# A nanobody against 4-hydroxy-2-oxoglutarate aldolase

The starting nanobody (VHH) lays its CDR2 loop against a helix of the target, 4-hydroxy-2-oxoglutarate aldolase from Cytobacillus firmus, and reaches across to a neighboring strand. All structures and binding effects described here come from computation, not experiment.

Target sequence: MQAVDFIKAQVIVAVIREATAENIVPIASALYDGGVKVLEVTAETPGVMAMIEKVRVELGDKVLVGAGTVLGPETARAAIMAGSQFIVSPSLNN

Starting nanobody: EVQLVESGGGLVQAGGSLRLSCVASGITIEDEIHAWYRQPPGNERDWVATILEDVTNYADSVKGRFTVSRDNAKNTLYLQMNSLEPEDTATYYCWDNSEDIWGQGTLVTVSS

Folding the sequences together gives this model.
């Protein structure tokens, strides 16, 4: 209860693993129209930084976008530079 | 125990400036991701800025007017707010990414 944060615990996060630079904005727009406003693009996805940048440019304040499965500080730094607003560590079971 | 404590809020005239502080205890801000959010009266909490080391990004509505920074020796995150507008009136919160915790907030009121 006390540790529950309204960003991560009170909203649905869409985890995106197989998007491309060409389809990430249509996917994010469809999610937004369906009420899903927090997106996590997995860092192992090819073109992840370009995808994050496109979401920030095209959808702006509509969505909160971050990078998932971030394994090291250089990737975290690149993700923030691309426009990520948060970073997620990977699950051990994945 | 982990705490974030914001301060520096107050009443300011449009066009003015304020500097907010967020002092962390129980965690080290160095090498961690932190953010500022704000909640206008009667509205949802909006993202303002994120910082990791020397890398920053900002909401379009504050870009060019607000600057996030930190002082690792003081374990303190800052938000410098310039050219303030009435629309910037909100309670400002700092946020720690790794622990997913918030401060109590500090109120900024911008009068015209």
């Amino acid at each position: 209860m006390q540790a529950v944060d309204f960003i991560k615990a009170q909203v649905i996060v869409a985890v995106i693993r197989e998007a491309t630079a060409e389809n990430i904005v249509p996917i994010a727009s469809a999610l937004y129209d369906g009420g899903v406003k927090v997106l996590e693009v997995t860092a192992e996805t090819p073109g992840v930084m370009a995808m994050i940048e496109k979401v920030r440019v095209e959808l702006g304040d509509k969505v909160l976008v971050g990078a998932g499965t971030v394994l090291g500080p250089e990737t975290a730094r690149a993700a923030i530079m691309a426009g990520s607003q948060f970073i997620v560590s990977p699950s051990l079971n994945n | 125990e982990v705490q974030l404590v914001e301060s520096g809020g107050g009443l300011v005239q449009a066009g003015g400036s304020l500097r907010l502080s967020c002092v962390a205890s129980g965690i080290t801000i160095e090498d961690e991701i932190h953010a500022w959010y704000r909640q206008p009266p009667g509205n949802e909490r909006d993202w303002v800025a994120t910082i990791l080391e020397d890398v920053t990004n900002y909401a379009d509505s504050v870009k060019g007017r607000f600057t996030v920074s930190r002082d690792n020796a003081k374990n303190t995150l800052y938000l410098q707010m310039n050219s303030l507008e009435p629309e910037d009136t909100a309670t400002y919160y700092c946020w720690d990414n790794s622990e997913d915790i918030w401060g109590q907030g500090t109120l900024v009121t911008v009068s015209s």

Numbering runs sequentially along each chain, without an antibody numbering scheme. The nanobody's Leu52 and Val55 cover a helical patch formed by target Ala76, Arg77, Ile80 and Met81, while its Glu53 and Asp54 form salt bridges with target Arg77. Its Thr50, Asn57 and Asn97 hydrogen-bond to the target's backbone. Nanobody Ile33, Arg45, Trp47, Trp95 and Trp102 add packing around them.

Each variant is built on the current lead, initially this design, and compared with it. Changes are always in the nanobody, and the aldolase's residues are marked "target".

## CDR1 and CDR2

What happens on changing isoleucine 33 to valine, valine 55 to isoleucine, asparagine 57 to valine and glutamate 99 to asparagine? Ile33 touches target Ile87, Val55 sits on the helical patch, Asn57 bonds to the backbone of target Ile80 and Ser84, and Glu99 has no regular partner.

Predicted affinity falls sharply, and the model cannot place the variant reliably. Valine cannot make Asn57's side-chain hydrogen bonds, a plausible cause, though the other changes may contribute.

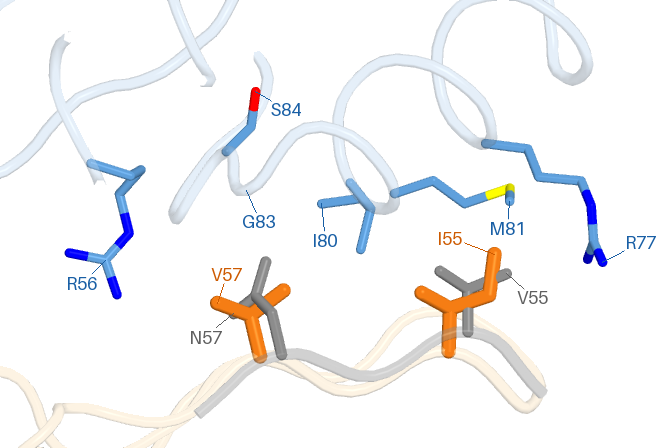
Valine 55 to isoleucine and asparagine 57 to valine near target Arg77, Ile80, Met81 and Ser84, with old side chains gray, new ones orange and target residues blue. Throughout, dashed lines are the polar contacts of just the one model drawn; the text counts only contacts that most of the models share.

His34 in CDR1 makes no lasting contact with the target. What does changing histidine 34 to leucine do?

It brings a predicted gain, and the variant becomes the current lead. Leu34 does not engage the target either, but nanobody Tyr37 now rests on target Leu64. The effect is probably indirect, perhaps through packing within the nanobody.

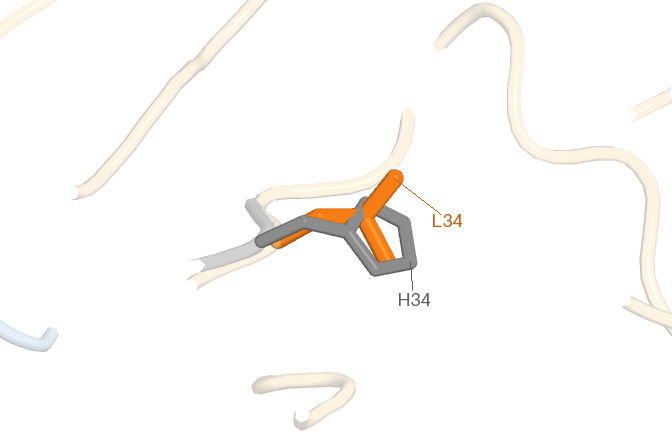
Histidine 34 to leucine, with no target residue near enough to draw.

Thr50 bonds to the backbone of target Gln85, and Asn57 to that of target Ile80 and Ser84. How does changing threonine 50 to isoleucine and asparagine 57 to glycine fare?

The pair is strongly disfavored by the calculation, which finds no dependable binding mode. Both polar side chains are gone, likely leaving target backbone groups without partners.

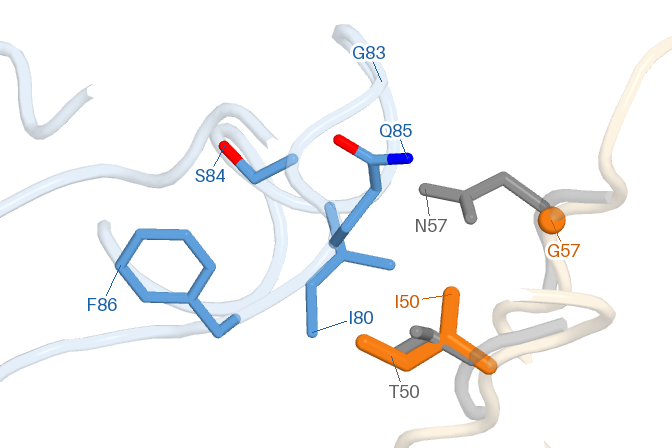
Threonine 50 to isoleucine and asparagine 57 to glycine, overlaid on the earlier pose near target Ile80, Ser84 and Gln85.

What about changing leucine 52 to phenylalanine, aspartate 54 to threonine, valine 55 to serine and asparagine 57 to serine? Leu52 and Val55 cover the helical patch, Asp54 pairs with target Arg77, and Asn57 holds the backbone just past the helix.

The predicted loss is large, and the pose is uncertain. Shape, charge and hydrogen bonding all change together, so no single cause can be identified.

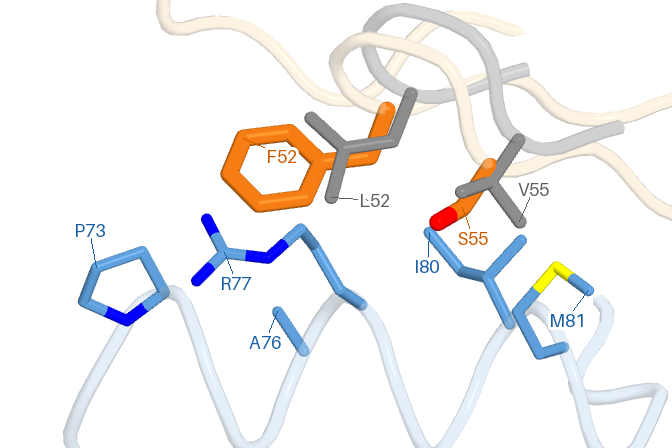
Leucine 52 to phenylalanine and valine 55 to serine beside target Ala76, Arg77, Ile80 and Met81.

Neither Glu32 nor Leu34 touches the target consistently. What follows from changing glutamate 32 to lysine and leucine 34 to threonine?

Predicted affinity drops steeply. The new residues also stay clear of the target, but nanobody Ile33 loses a contact it has with target Ile80 in the current lead. Nanobody Asp100 nears the like-charged target Asp5, and nanobody Asp60 nears target Asp61, forming a backbone hydrogen bond. A disturbed CDR1 may shift the fit, though these contacts do not settle the cause.

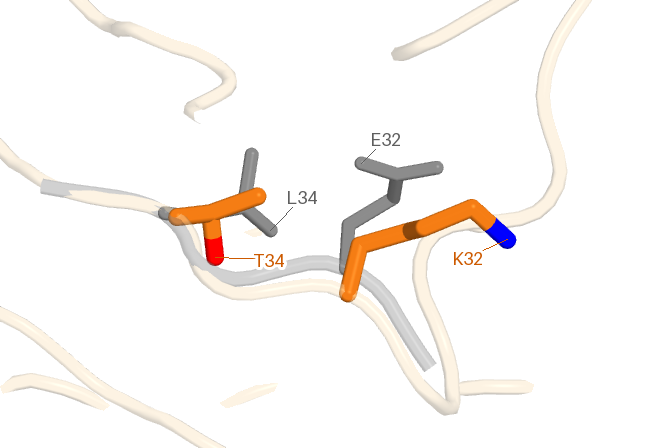
Glutamate 32 to lysine and leucine 34 to threonine, with no target residue within drawing range.

## The target's strand and the Arg77 helix

Asn97 in CDR3 lies against target Ile87 and hydrogen-bonds to its backbone. What is the effect of changing asparagine 97 to histidine?

This change alone causes a large predicted loss and leaves no trustworthy pose. Histidine can form hydrogen bonds too, but its bulkier ring probably cannot meet the strand with the geometry of asparagine's amide.

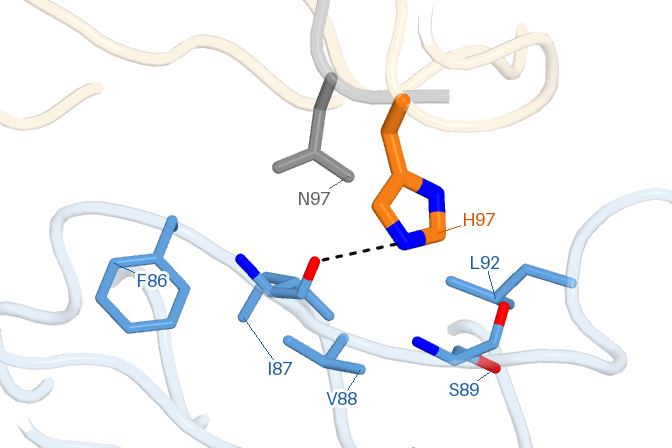
Asparagine 97 to histidine beside target Phe86, Ile87 and Val88.

Ile33 contacts target Ile80 and Ile87, while Val55 contacts target Arg77, Ile80 and Met81. How does the design respond to changing isoleucine 33 to threonine and valine 55 to leucine?

The calculation favors it, and both changes are carried forward. Thr33 only grazes its neighbors, Leu55 keeps valine's partners, and nanobody Asp60 gains a backbone hydrogen bond to target Asp61 despite their like charges. Leucine's longer reach may cover the patch better, but neither change is tested alone.

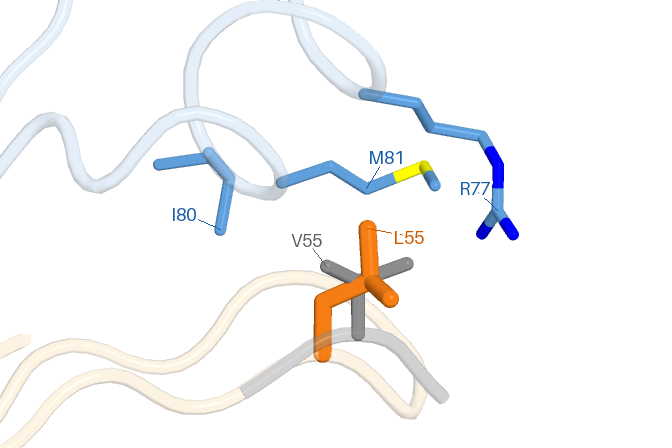
Valine 55 to leucine against target Arg77, Ile80 and Met81.

Glu53 both leans on target Arg77 and forms a salt bridge with it. What comes of changing glutamate 53 to aspartate?

Predicted affinity is essentially unchanged, so the current lead keeps Glu53. The shorter aspartate gives up the packing but retains the salt bridge, suggesting that chain length matters little here.

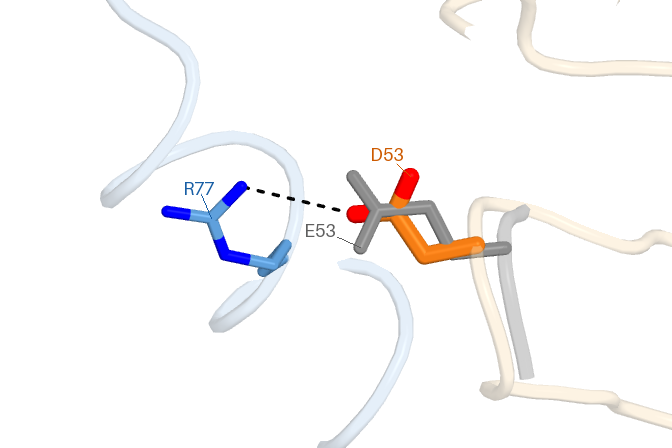
Glutamate 53 to aspartate next to target Arg77.

## CDR2 and its flanks

Thr50 bonds to target Gln85, Leu55 covers the helical patch, Tyr58 makes a backbone hydrogen bond with target Arg56, and Ala59 brushes target Asp61. What results from changing threonine 50 to arginine, leucine 55 to isoleucine, tyrosine 58 to histidine and alanine 59 to proline?

The calculation strongly disfavors the combination and gives no settled pose. Arginine may be too large for Thr50's place, and proline may distort the nanobody's backbone.

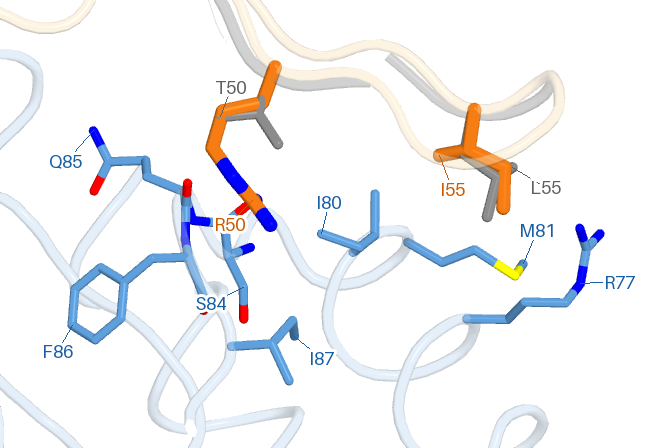
Threonine 50 to arginine and leucine 55 to isoleucine, overlaid on the earlier pose near target Arg77, Ile80, Met81 and Gln85.

How does changing threonine 50 to isoleucine, leucine 52 to serine, leucine 55 to asparagine and asparagine 97 to leucine turn out? Thr50 and Asn97 bond to the target's strand, and both leucines rest on its helix.

A large predicted loss follows, with no reliable placement. Nonpolar side chains replace the backbone's partners while polar ones replace the leucines, which likely mismatches both surfaces.

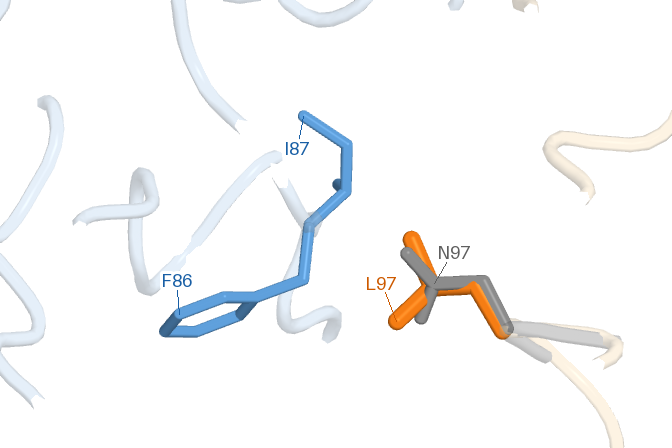
Asparagine 97 to leucine, overlaid on the earlier pose beside target Phe86 and Ile87.

Leu52 contacts target Ala76, Arg77 and Ile80, and Asn97 bonds to target Ile87. What happens with leucine 52 to isoleucine and asparagine 97 to aspartate?

Predicted affinity falls a long way, and the binding mode becomes unclear. Sizes hardly change, but isoleucine branches closer to the backbone, and aspartate adds charge while losing the amide's hydrogen-bond donor. Either could be responsible.

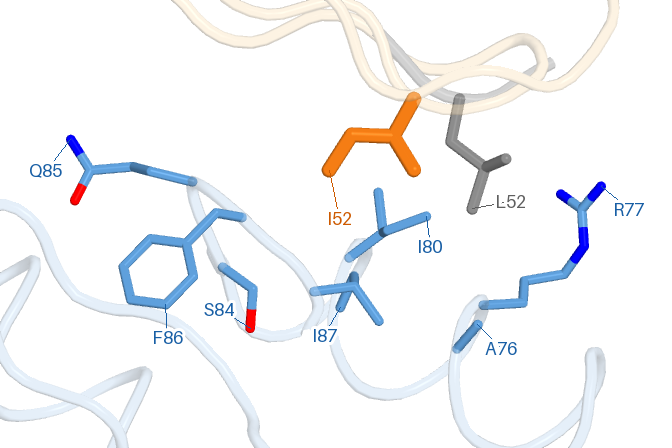
Leucine 52 to isoleucine near target Ala76, Arg77 and Ile80.

Glu32 and Asp100 have no steady partners, Tyr58 bonds through the backbone to target Arg56, and Ala59 just reaches target Asp61. What about glutamate 32 to aspartate, tyrosine 58 to leucine, alanine 59 to arginine and aspartate 100 to asparagine?

Predicted affinity rises, making this the current lead. Arg59 forms a salt bridge with target Asp61, nanobody Asp60 forms one with target Arg56, and Asn100 settles against target Asp5. Asp32 stays out of contact, Leu58 only skims target Arg56, and nanobody Asn97 loses its packing on target Ile87 while keeping the hydrogen bond. Better charge matching is a reasonable explanation, though the credit cannot be divided.

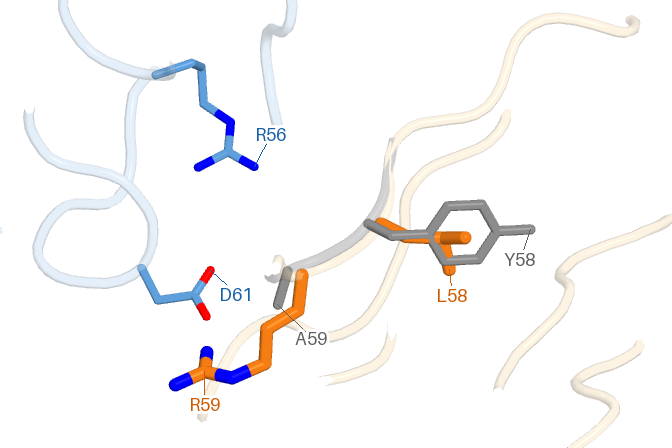
Alanine 59 to arginine and tyrosine 58 to leucine beside target Arg56 and Asp61.

## Around target Ile80, Gln85 and Ile87

What follows from threonine 33 to glutamate, glutamate 53 to aspartate, leucine 55 to valine and asparagine 97 to glycine? Thr33 lightly touches target Ile80 and Ile87, Glu53 pairs with target Arg77, Leu55 covers the patch, and Asn97 bonds to target Ile87.

The result is a large predicted loss, and the nanobody shifts position. Gly97 loses contact, while Glu33 lies on target Phe86 and Ile87 and takes up a bond to the latter's backbone. Nanobody Asn57 gains a bond to target Gly83. Asp53 keeps its salt bridge, but Val55 and Leu52 no longer pack against target Arg77. The new bonds apparently do not make up for losing Asn97 and loosening the helix contact.

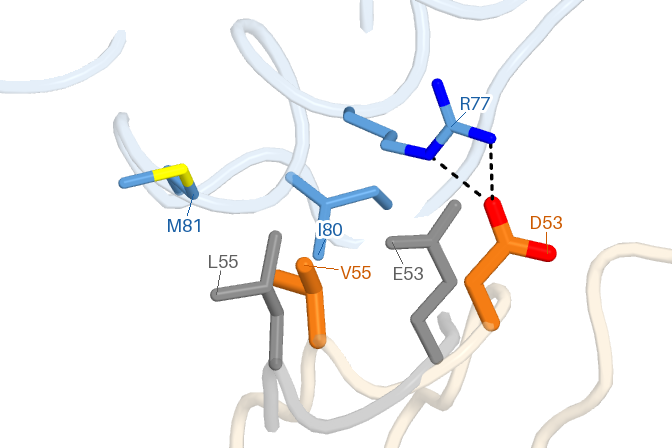
Leucine 55 to valine and glutamate 53 to aspartate near target Arg77, Ile80 and Met81.

Thr50 rests on target Gln85 and hydrogen-bonds to its backbone. How does changing threonine 50 to valine fare?

It is heavily disfavored by the calculation, and no convincing pose emerges. Valine has nearly the same shape, with a methyl in place of the hydroxyl, so the lost hydrogen bond is the likely cause. This also fits the earlier variants carrying isoleucine here.

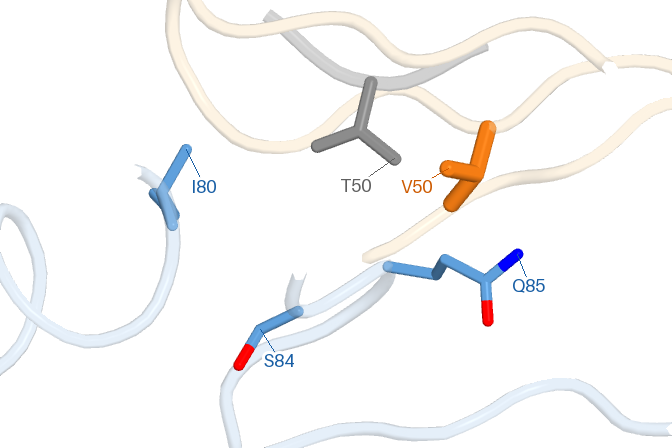
Threonine 50 to valine beside target Ile80, Ser84 and Gln85.

Leu55 sits on the helix, Asn57 and Asn97 bond to the target's backbone, and Asn100 touches target Asp5. What is the effect of leucine 55 to isoleucine, asparagine 57 to glycine, asparagine 97 to aspartate and asparagine 100 to alanine?

Predicted affinity plunges, and the model cannot dock the variant with confidence. Removing both backbone-binding amides is the leading suspect, although the other changes may add to it.

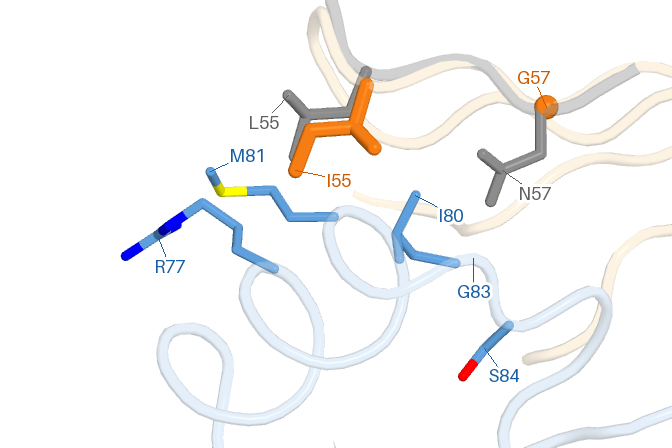
Leucine 55 to isoleucine and asparagine 57 to glycine, overlaid on the earlier pose near target Arg77, Ile80, Met81 and Ser84.

What comes of threonine 33 to methionine, threonine 50 to glutamate, tryptophan 95 to phenylalanine and asparagine 97 to lysine? Thr33 grazes target Ile80 and Ile87, Trp95 lies on target Phe86, and Thr50 and Asn97 bond to the same strand.

The predicted loss is severe, with the pose unresolved. Long, charged side chains probably fit poorly where short, neutral ones meet the backbone. The effects at positions 33 and 95 cannot be separated out.

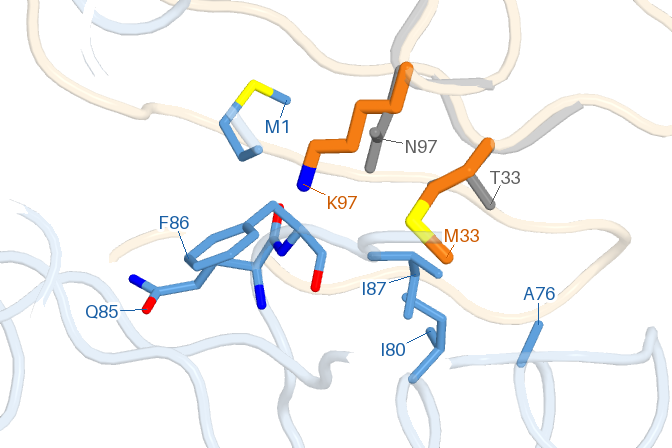
Asparagine 97 to lysine and threonine 33 to methionine, overlaid on the earlier pose near target Ile80, Phe86 and Ile87.

Leu52 rests on the helix, Asn57 and Asn97 hold the target's backbone, and Leu58 skims target Arg56. How does the design respond to leucine 52 to phenylalanine, asparagine 57 to threonine, leucine 58 to proline and asparagine 97 to glutamine?

The calculation strongly disfavors it and offers no firm placement. Glutamine keeps the amide but may overshoot its partner, while the ring at 52, the shorter side chain at 57 and the proline could each upset CDR2.

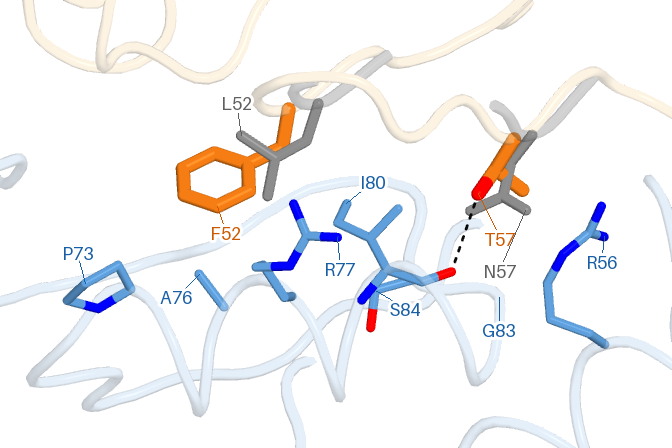
Leucine 52 to phenylalanine and asparagine 57 to threonine near target Ala76, Arg77, Ile80 and Ser84.

## What the target wants from a binder

The best design overall differs from the start by carrying Asp32, Thr33, Leu34, Leu55, Leu58, Arg59 and Asn100. Its predicted binding is far better than the starting nanobody's, and its interface is modelled with confidence.

Final nanobody: EVQLVESGGGLVQAGGSLRLSCVASGITIEDDTLAWYRQPPGNERDWVATILEDLTNLRDSVKGRFTVSRDNAKNTLYLQMNSLEPEDTATYYCWDNSENIWGQGTLVTVSS

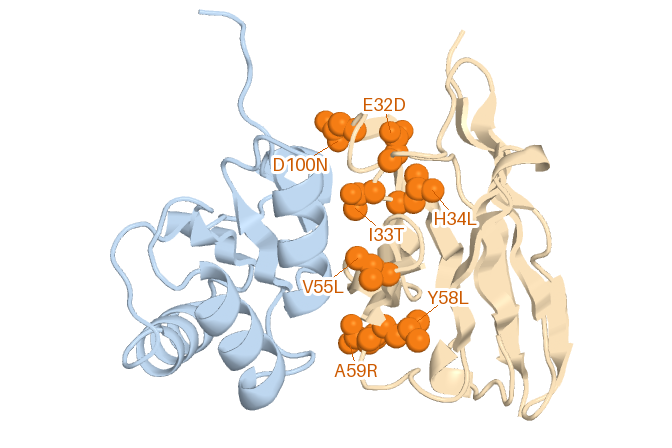
The final complex, with the target pale blue, the nanobody pale orange and side chains that differ from the start as orange spheres.

Above all, the predictions favor short, neutral, polar side chains facing the target's exposed backbone: Thr50 for target Gln85, Asn97 for target Ile87, and Asn57 for target Ile80 and Ser84. Single changes support the first two, whereas Asn57 is only ever replaced alongside other residues.

On the helical patch, they favor leucines at 52 and 55 and an acid at 53 for target Arg77, with glutamate and aspartate about equal. Nanobody Trp47 on target Leu64 and Gln85, and Trp95 on target Phe86, supply aromatic packing. At the rim, the favored combination has Arg59 facing target Asp61, Asp60 facing target Arg56, and neutral Asn100 beside target Asp5. Leucine is preferred to histidine at 34, even without direct contact.

The predictions argue against replacing the backbone-binding residues, even with near look-alikes, and against combinations that make the helix-facing leucines polar or bulkier.